Designing a minibinder against a phage gp6-like head-tail connector protein

Target, from Pseudomonadota: MSTVALGDAKAHLNVEHSDDDTYIQGLIDAAEDHVAQYLNRDLPWKDDLGQEVSVPASVIAAIKLLIGTLYEVRETTVVGTIVSEVPAFTHLLAPYRVDWGI

Starting binder: HHHSDSEKEETRELKKILRRQLERANALLEEIREEIGDEDLENIVEAAIDTIEEALKTEDNDYLKLAITIIQRMFDIVEEFIEENQ

Predicted starting complex, target first:
């Protein structure tokens, strides 16, 4: 199950019809996979006690922002490069990032 | 080659929009700091400010348009969180 529900994504996008539901779900899945890879964590992740952590507001914001940006520019595939270099995404996500090597 | 007077005029108009967004973001950040004190909301607005300031340094109209869209969505997200915490 995704961290951002289809209904919540549609509310953010202001989309009331269901014609794009499969497409929007695909954007949610891609956005969450990209964010999880950047963080080097599962979404949601677990704390040191093995308890599931409520996903921080900054991470939810980044996921919604990525979904909205991808939906707006439907016919381009360059968003990934822009996302990695735009402060909007890196500032929201960096505090929760886990280093790969150590 | 694409630096006609029309394109330079569009750049000026896009940057006007970004500067208005910057004023809004600064005002919103101060409001959050004084009345709410939520670090997550402050971080989102600070990221928006940094994005606007970076965009203002470019002359790429396609990037300027993208930045305007991103910033408006960031404002919408912040307002959603504020409403949920009210």
């Amino acid at each position: 199950m995704s961290t951002v529900a289809l209904g919540d994504a549609k509310a953010h996008l202001n989309v009331e019809h269901s014609d794009d539901d499969t497409y929007i779900q695909g954007l949610i899945d891609a956005a969450e996979d990209h964010v999880a890879q950047y963080l080097n964590r599962d979404l949601p992740w677990k704390d040191d006690l093995g308890q599931e952590v409520s996903v921080p507001a900054s991470v939810i914001a980044a996921i919604k922002l990525l979904i909205g940006t991808l939906y707006e520019v439907r016919e381009t595939t360059v968003v990934g490069t822009i996302v990695s270099e735009v402060p909007a995404f890196t500032h929201l996500l960096a505090p929760y990032r886990v280093d790969w090597g150590i | 080659h694409h630096h006609s007077d029309s394109e330079k005029e569009e750049t000026r108009e896009l940057k006007k929009i970004l500067r208005r967004q910057l004023e809004r973001a600064n005002a919103l950040l101060e409001e959050i700091r004084e009345e709410i004190g939520d670090e997550d909301l402050e971080n989102i607005v600070e990221a928006a400010i940094d994005t606007i300031e970076e965009a203002l340094k470019t002359e790429d109209n396609d990037y300027l348009k993208l930045a305007i869209t991103i910033i408006q969505r960031m404002f919408d997200i912040v307002e959603e969180f504020i409403e949920e915490n009210q």

Every structure and every effect on binding described here is computed rather than measured.

1. Problem: How does the binder fare with A47I+L66V+R73E+I77N? Solution: It scores far below the start, which remains the running best. In the starting binder, A47 in helix 2 touches target A88. In helix 3, L66 grazes the target, R73 forms a salt bridge with target E72, and I77 nestles among target H12, A61, K64 and L65. The variant cannot be placed reliably. Polar asparagine may suit that largely nonpolar site poorly, but no mutation is tested alone.

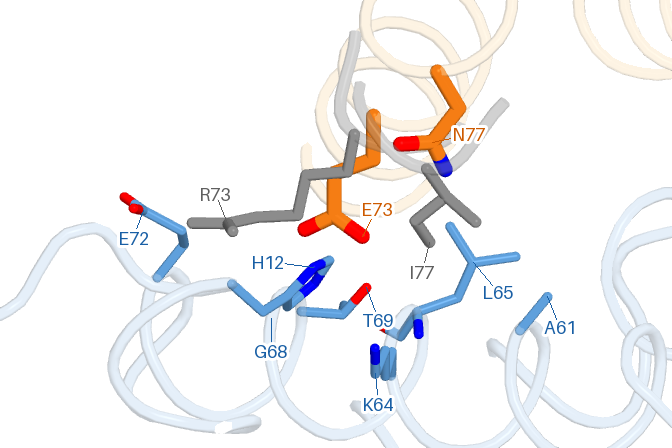
R73E and I77N near target H12, K64, L65 and E72, with old side chains gray, new ones orange and target residues blue. These views use one predicted model apiece and draw its polar contacts as dashes; the text counts only contacts that most of the models share.

2. Problem: What does A47N+D50Q, in binder helix 2, do? Solution: Predicted affinity falls, and the start is kept. A47 offers target A88 a small nonpolar surface, while D50 hydrogen-bonds to target H91. The variant's pose is uncertain, so a poor fit of either amide is only a possibility.

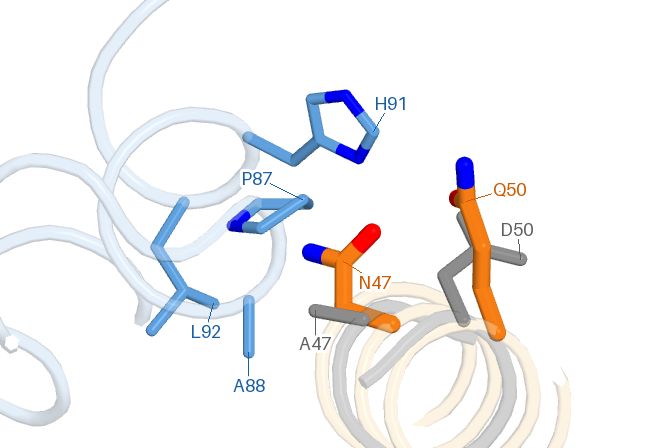
A47N and D50Q near target P87, A88, H91 and L92.

3. Problem: How does D40S+L66D+I70V+E80I compare with the start? Solution: It ranks far worse and is dropped. Binder D40 originally touches target A57, I70 meets target L65 and T69, and E80 bonds with target H12 and K64. No dependable pose emerges. Isoleucine cannot make the polar bonds of E80, and L66D puts a charge near target I82; either might contribute.

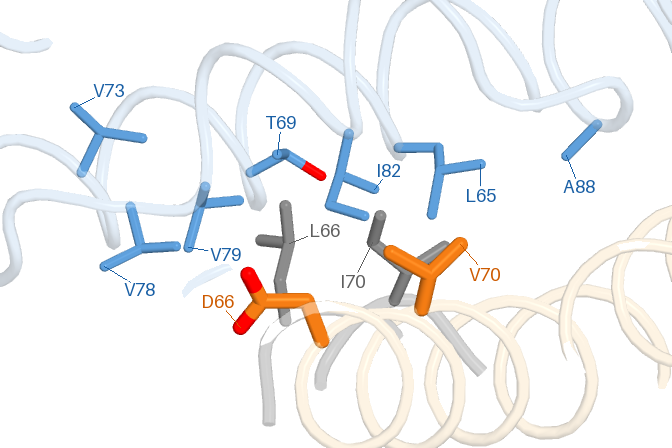
I70V and L66D near target L65, T69 and I82.

4. Problem: What follows from R73E+M74F, in binder helix 3? Solution: The variant scores about level with the start, which stays. Binder E73 gives up arginine's salt bridge to target E72 and hydrogen bond to the target G68 backbone, but bonds to target H12. F74 keeps methionine's contact with target L65 and loses target A88. The salt bridge appears dispensable, though the mutations could offset each other.

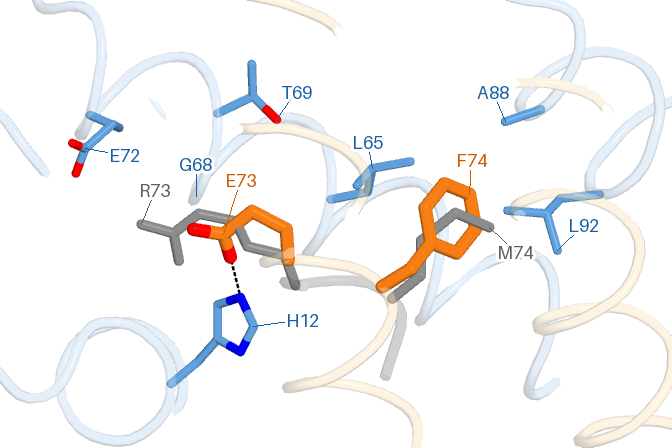
R73E and M74F near target H12, L65, E72 and A88.

5. Problem: Where does I44M+E54D+I70R+I77V rank? Solution: It ranks far worse, leaving the start in place. Binder I44 normally rests against target A61 and L92, and E54 against target P87. With no trustworthy pose, the cause is open. I70R brings a long, charged side chain toward target L65, and I77V shrinks a well-surrounded one.

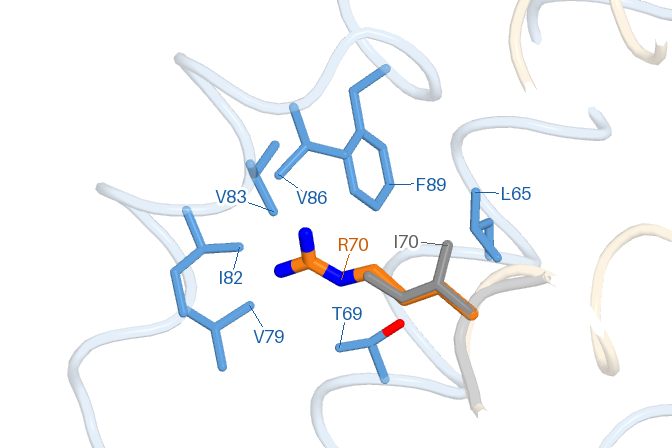
I70R near target L65, T69 and V86, with the variant laid onto the earlier design's pose.

6. Problem: What is the effect of D40N, in binder helix 2? Solution: Predicted affinity is essentially unchanged, and D40 is retained. Aspartate and asparagine are similar in shape and both touch target A57, so the charge seems to matter little.

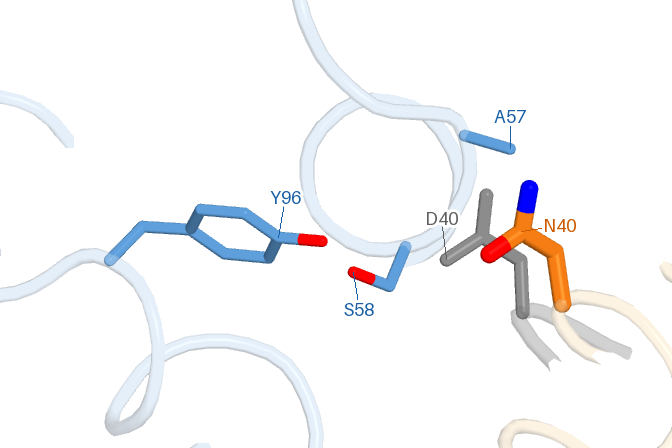
D40N near target A57, S58 and Y96.

7. Problem: How does E54H+I70A fare? Solution: It scores above the start and becomes the running best. Binder H54, like the glutamate, lies against target P87, while A70 only brushes target L65, T69 and V86. Elsewhere, binder A47 gains target L92, T51 gains target P87, and Y63 hydrogen-bonds to the target E85 backbone; D50 loses its packing with target H91. A smaller residue at 70 may let the helices settle differently, but the histidine could also be responsible.

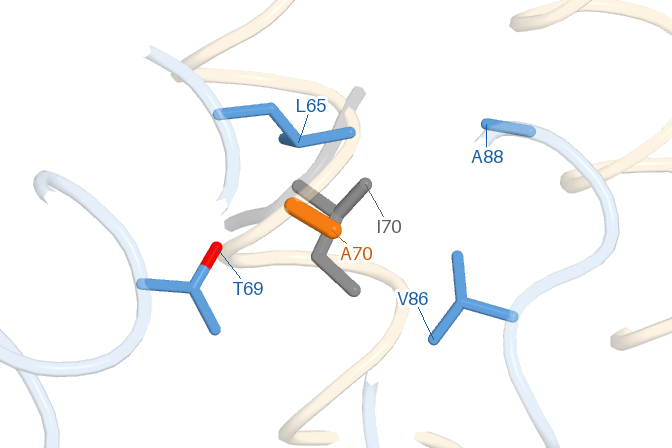
I70A near target L65, T69, V86 and A88.

8. Problem: What does T51V+D76L+E80D+F81R do to the running best? Solution: The variant is far less likely to bind, by the model, and is discarded. Binder T51 hydrogen-bonds to the target A88 backbone, D76 skims target H12, E80 pairs with target K64, and F81 covers target A57 and I60. The new pose is unresolved. Valine lacks threonine's hydroxyl, aspartate has less reach, and arginine brings charge to a nonpolar patch, all plausible costs.

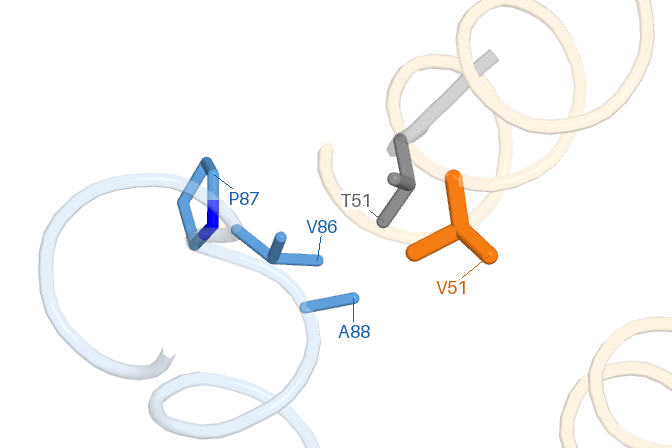
T51V near target V86, P87 and A88.

9. Problem: How does I44V+H54W+R73N+I77V compare? Solution: It scores far below the running best and is set aside. The valines trim binder isoleucines that flank target A61, tryptophan adds bulk beside target P87, and asparagine replaces the partner of target E72. Thinner packing may contribute, but without a credible pose the effects cannot be separated.

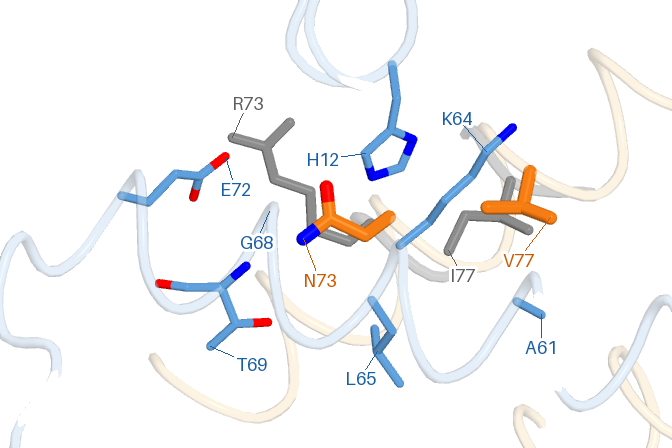
R73N and I77V near target H12, A61, L65 and E72.

10. Problem: What does E80D do alone? Solution: Predicted affinity falls, so E80 stays. This glutamate in binder helix 3 hydrogen-bonds to target H12 and forms a salt bridge with target K64. Aspartate makes neither bond and only grazes the histidine. It has the same charge but is one carbon shorter, which suggests that reach matters here.

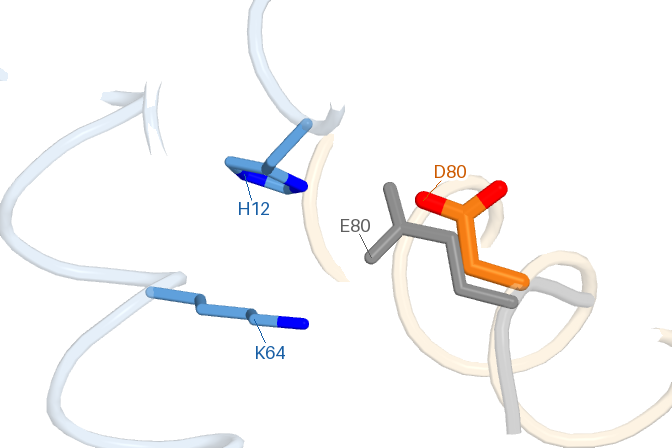
E80D near target H12 and K64.

11. Problem: Where does N43D+E46M+R73H+E80D rank? Solution: It ranks worse and is not carried forward. Binder positions 43 and 46 lose their faint contact with target H91. H73 keeps the bond to the target G68 backbone and trades the salt bridge for a hydrogen bond to target H12. D80 makes no lasting contact and, given round 10, could account for the decline.

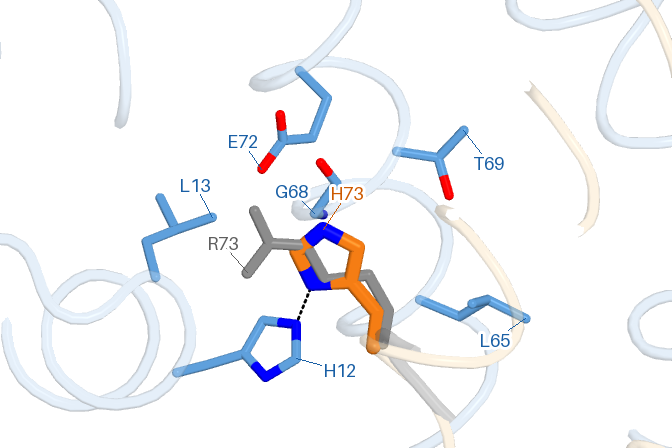
R73H near target H12, G68 and E72.

12. Problem: What happens with A70G, in binder helix 3? Solution: It scores below the running best, which keeps A70. Glycine retains only a light touch on target L65. Binder I44 and T51 gain contacts, but A47 loses target A88, D50 its bond to target H91, and binder T69 its contact with target T69. Removing the methyl group may shift the fit, and glycine also tends to destabilize helices.

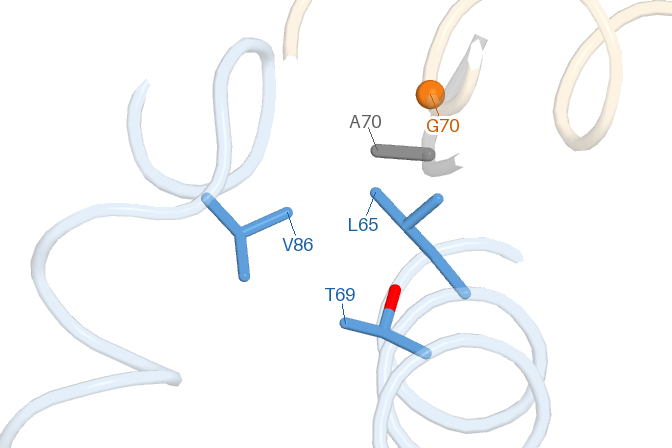
A70G near target L65, T69 and V86.

13. Problem: How does L66V+R73K fare? Solution: Predicted affinity falls steeply, and the pair is rejected. In the running best, binder L66 leans on target I82, while R73 bonds to target G68 and E72. The variant has no reliable pose. Valine is shorter than leucine and less suited to helices, and lysine keeps the charge with different bonding geometry; either could matter.

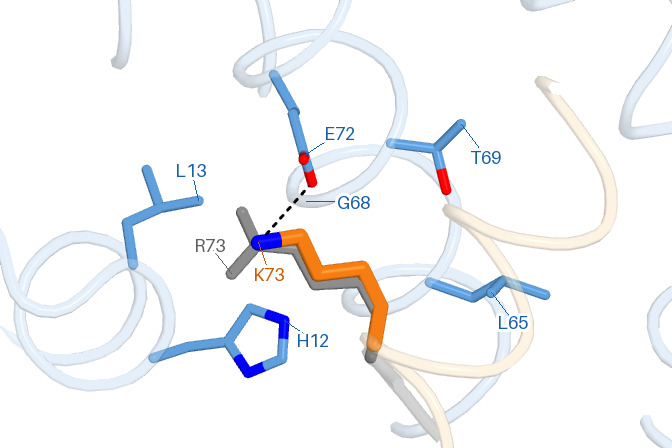
R73K near target L65, G68 and E72.

14. Problem: What is the effect of F81I, in binder helix 3? Solution: By the model, the variant is far less likely to bind, so F81 remains. Its ring lies across target A57 and I60. The isoleucine version cannot be placed with confidence, suggesting that this patch needs a broad side chain and that being nonpolar is not enough.

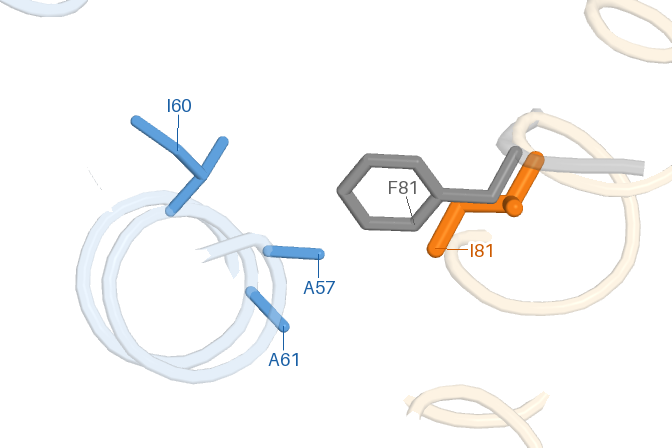
F81I near target A57, I60 and A61.

15. Problem: How does M74L, in binder helix 3, compare? Solution: It ranks far better and becomes the running best. Methionine touches target L65 and A88; leucine keeps only L65, while binder L66 gains target T81. These contacts hardly explain so large a change. Leucine may fit more snugly than flexible methionine or the bulky phenylalanine of round 4.

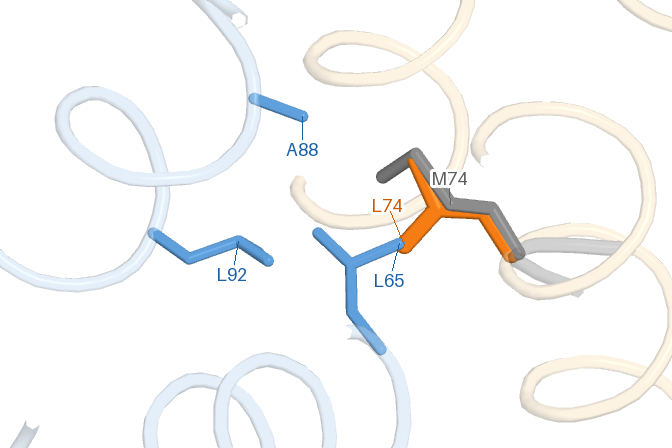
M74L near target L65, A88 and L92.

16. Problem: What follows from D50E+T69I+E79D+E83A? Solution: Predicted affinity rises, and all four mutations join the running best. Binder E50 keeps the hydrogen bond to target H91 and also reaches target P87. Binder I69 meets target T69 and E72 as threonine did, but with more nonpolar surface. Binder positions 79 and 83 have no stable contact before or after. The first two mutations are likelier contributors, though neither is isolated.

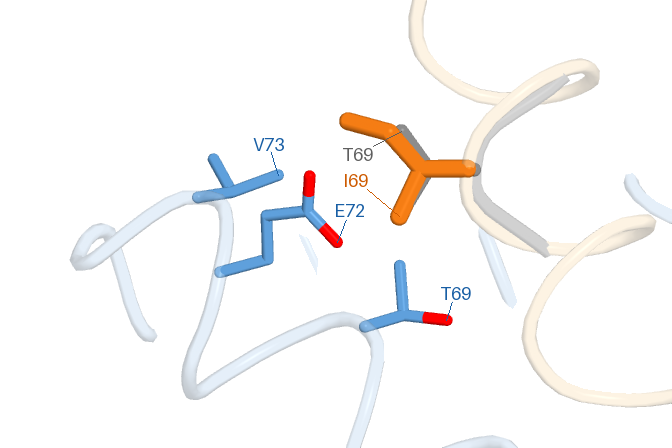
Binder T69I near target T69, E72 and V73.

17. Problem: What does R73Q do, in binder helix 3? Solution: It scores above the running best and takes its place. Glutamine gives up the salt bridge to target E72 and the backbone bond to target G68. It still touches G68, hydrogen-bonds to target H12, and lies along target L65 and T69. Glutamate and histidine also reach H12 without any gain in their combinations, so glutamine's overall fit may matter beyond that bond.

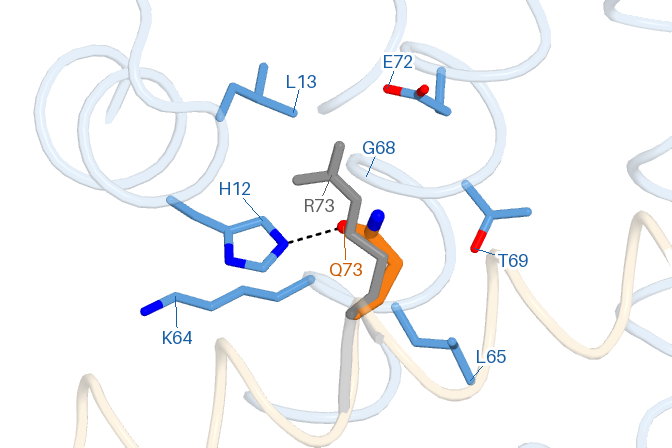
R73Q near target H12, L65, G68 and T69.

18. Problem: How does Y63A, in binder helix 3, fare? Solution: It ranks worse, so Y63 is kept. Tyrosine rests on target E85 and hydrogen-bonds to its backbone, whereas alanine scarcely reaches it. Binder L66 also loses target T81. New contacts from binder T51, L66 and A70 to target loop residue V86 apparently do not compensate.

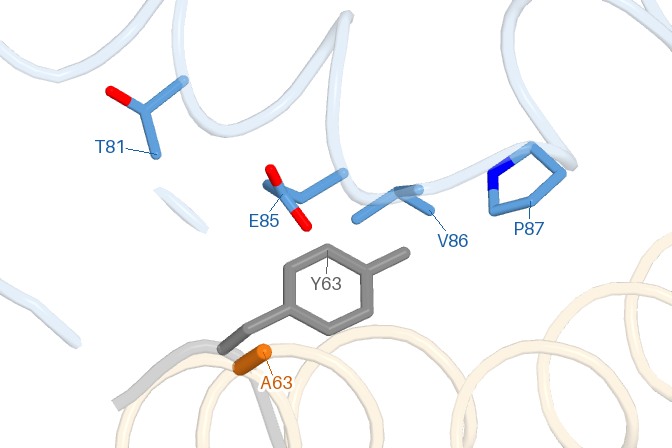
Y63A near target T81, E85, V86 and P87.

The best design overall comes from round 17. It carries D50E+E54H+T69I+A70 in place of the original residues at 50, 54, 69 and 70, together with R73Q+M74L+E79D+E83A, and ranks far better than the start, with a confidently predicted interface.

Final binder: HHHSDSEKEETRELKKILRRQLERANALLEEIREEIGDEDLENIVEAAIETIEHALKTEDNDYLKLAIIAIQQLFDIVDEFIAENQ

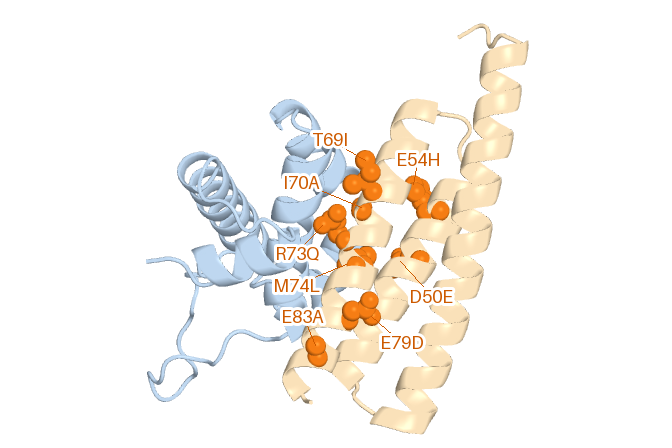
The whole final complex, with the target pale blue, the binder pale orange, and side chains that differ from the start as orange spheres.

The predictions favor a binder whose helices 2 and 3 cover the target's nonpolar surface and make polar bonds around it. In helix 3, single mutations support leucine at 74 against target L65, phenylalanine at 81 over target A57 and I60, and glutamine at 73 beside target H12. They also favor glutamate at 80, long enough to reach target H12 and K64, tyrosine at 63 for the target E85 backbone, and alanine over glycine at 70.

Other preferences rest only on contacts and combined mutations. Binder I44 and I77 supply nonpolar bulk around target A61, L66 meets target V78, T81 and I82, and I69 meets target T69. In helix 2, small A47, hydrogen-bonding E50 and T51, and H54 cover the target stretch from P87 to L92. Binder position 40 accepts aspartate or asparagine.

The predictions argue against shortening E80, removing the rings at 63 and 81, or putting glycine at 70. Less certainly, they disfavor shrinking I77 or L66, or placing charge against the nonpolar patches. A salt bridge to target E72 appears unnecessary.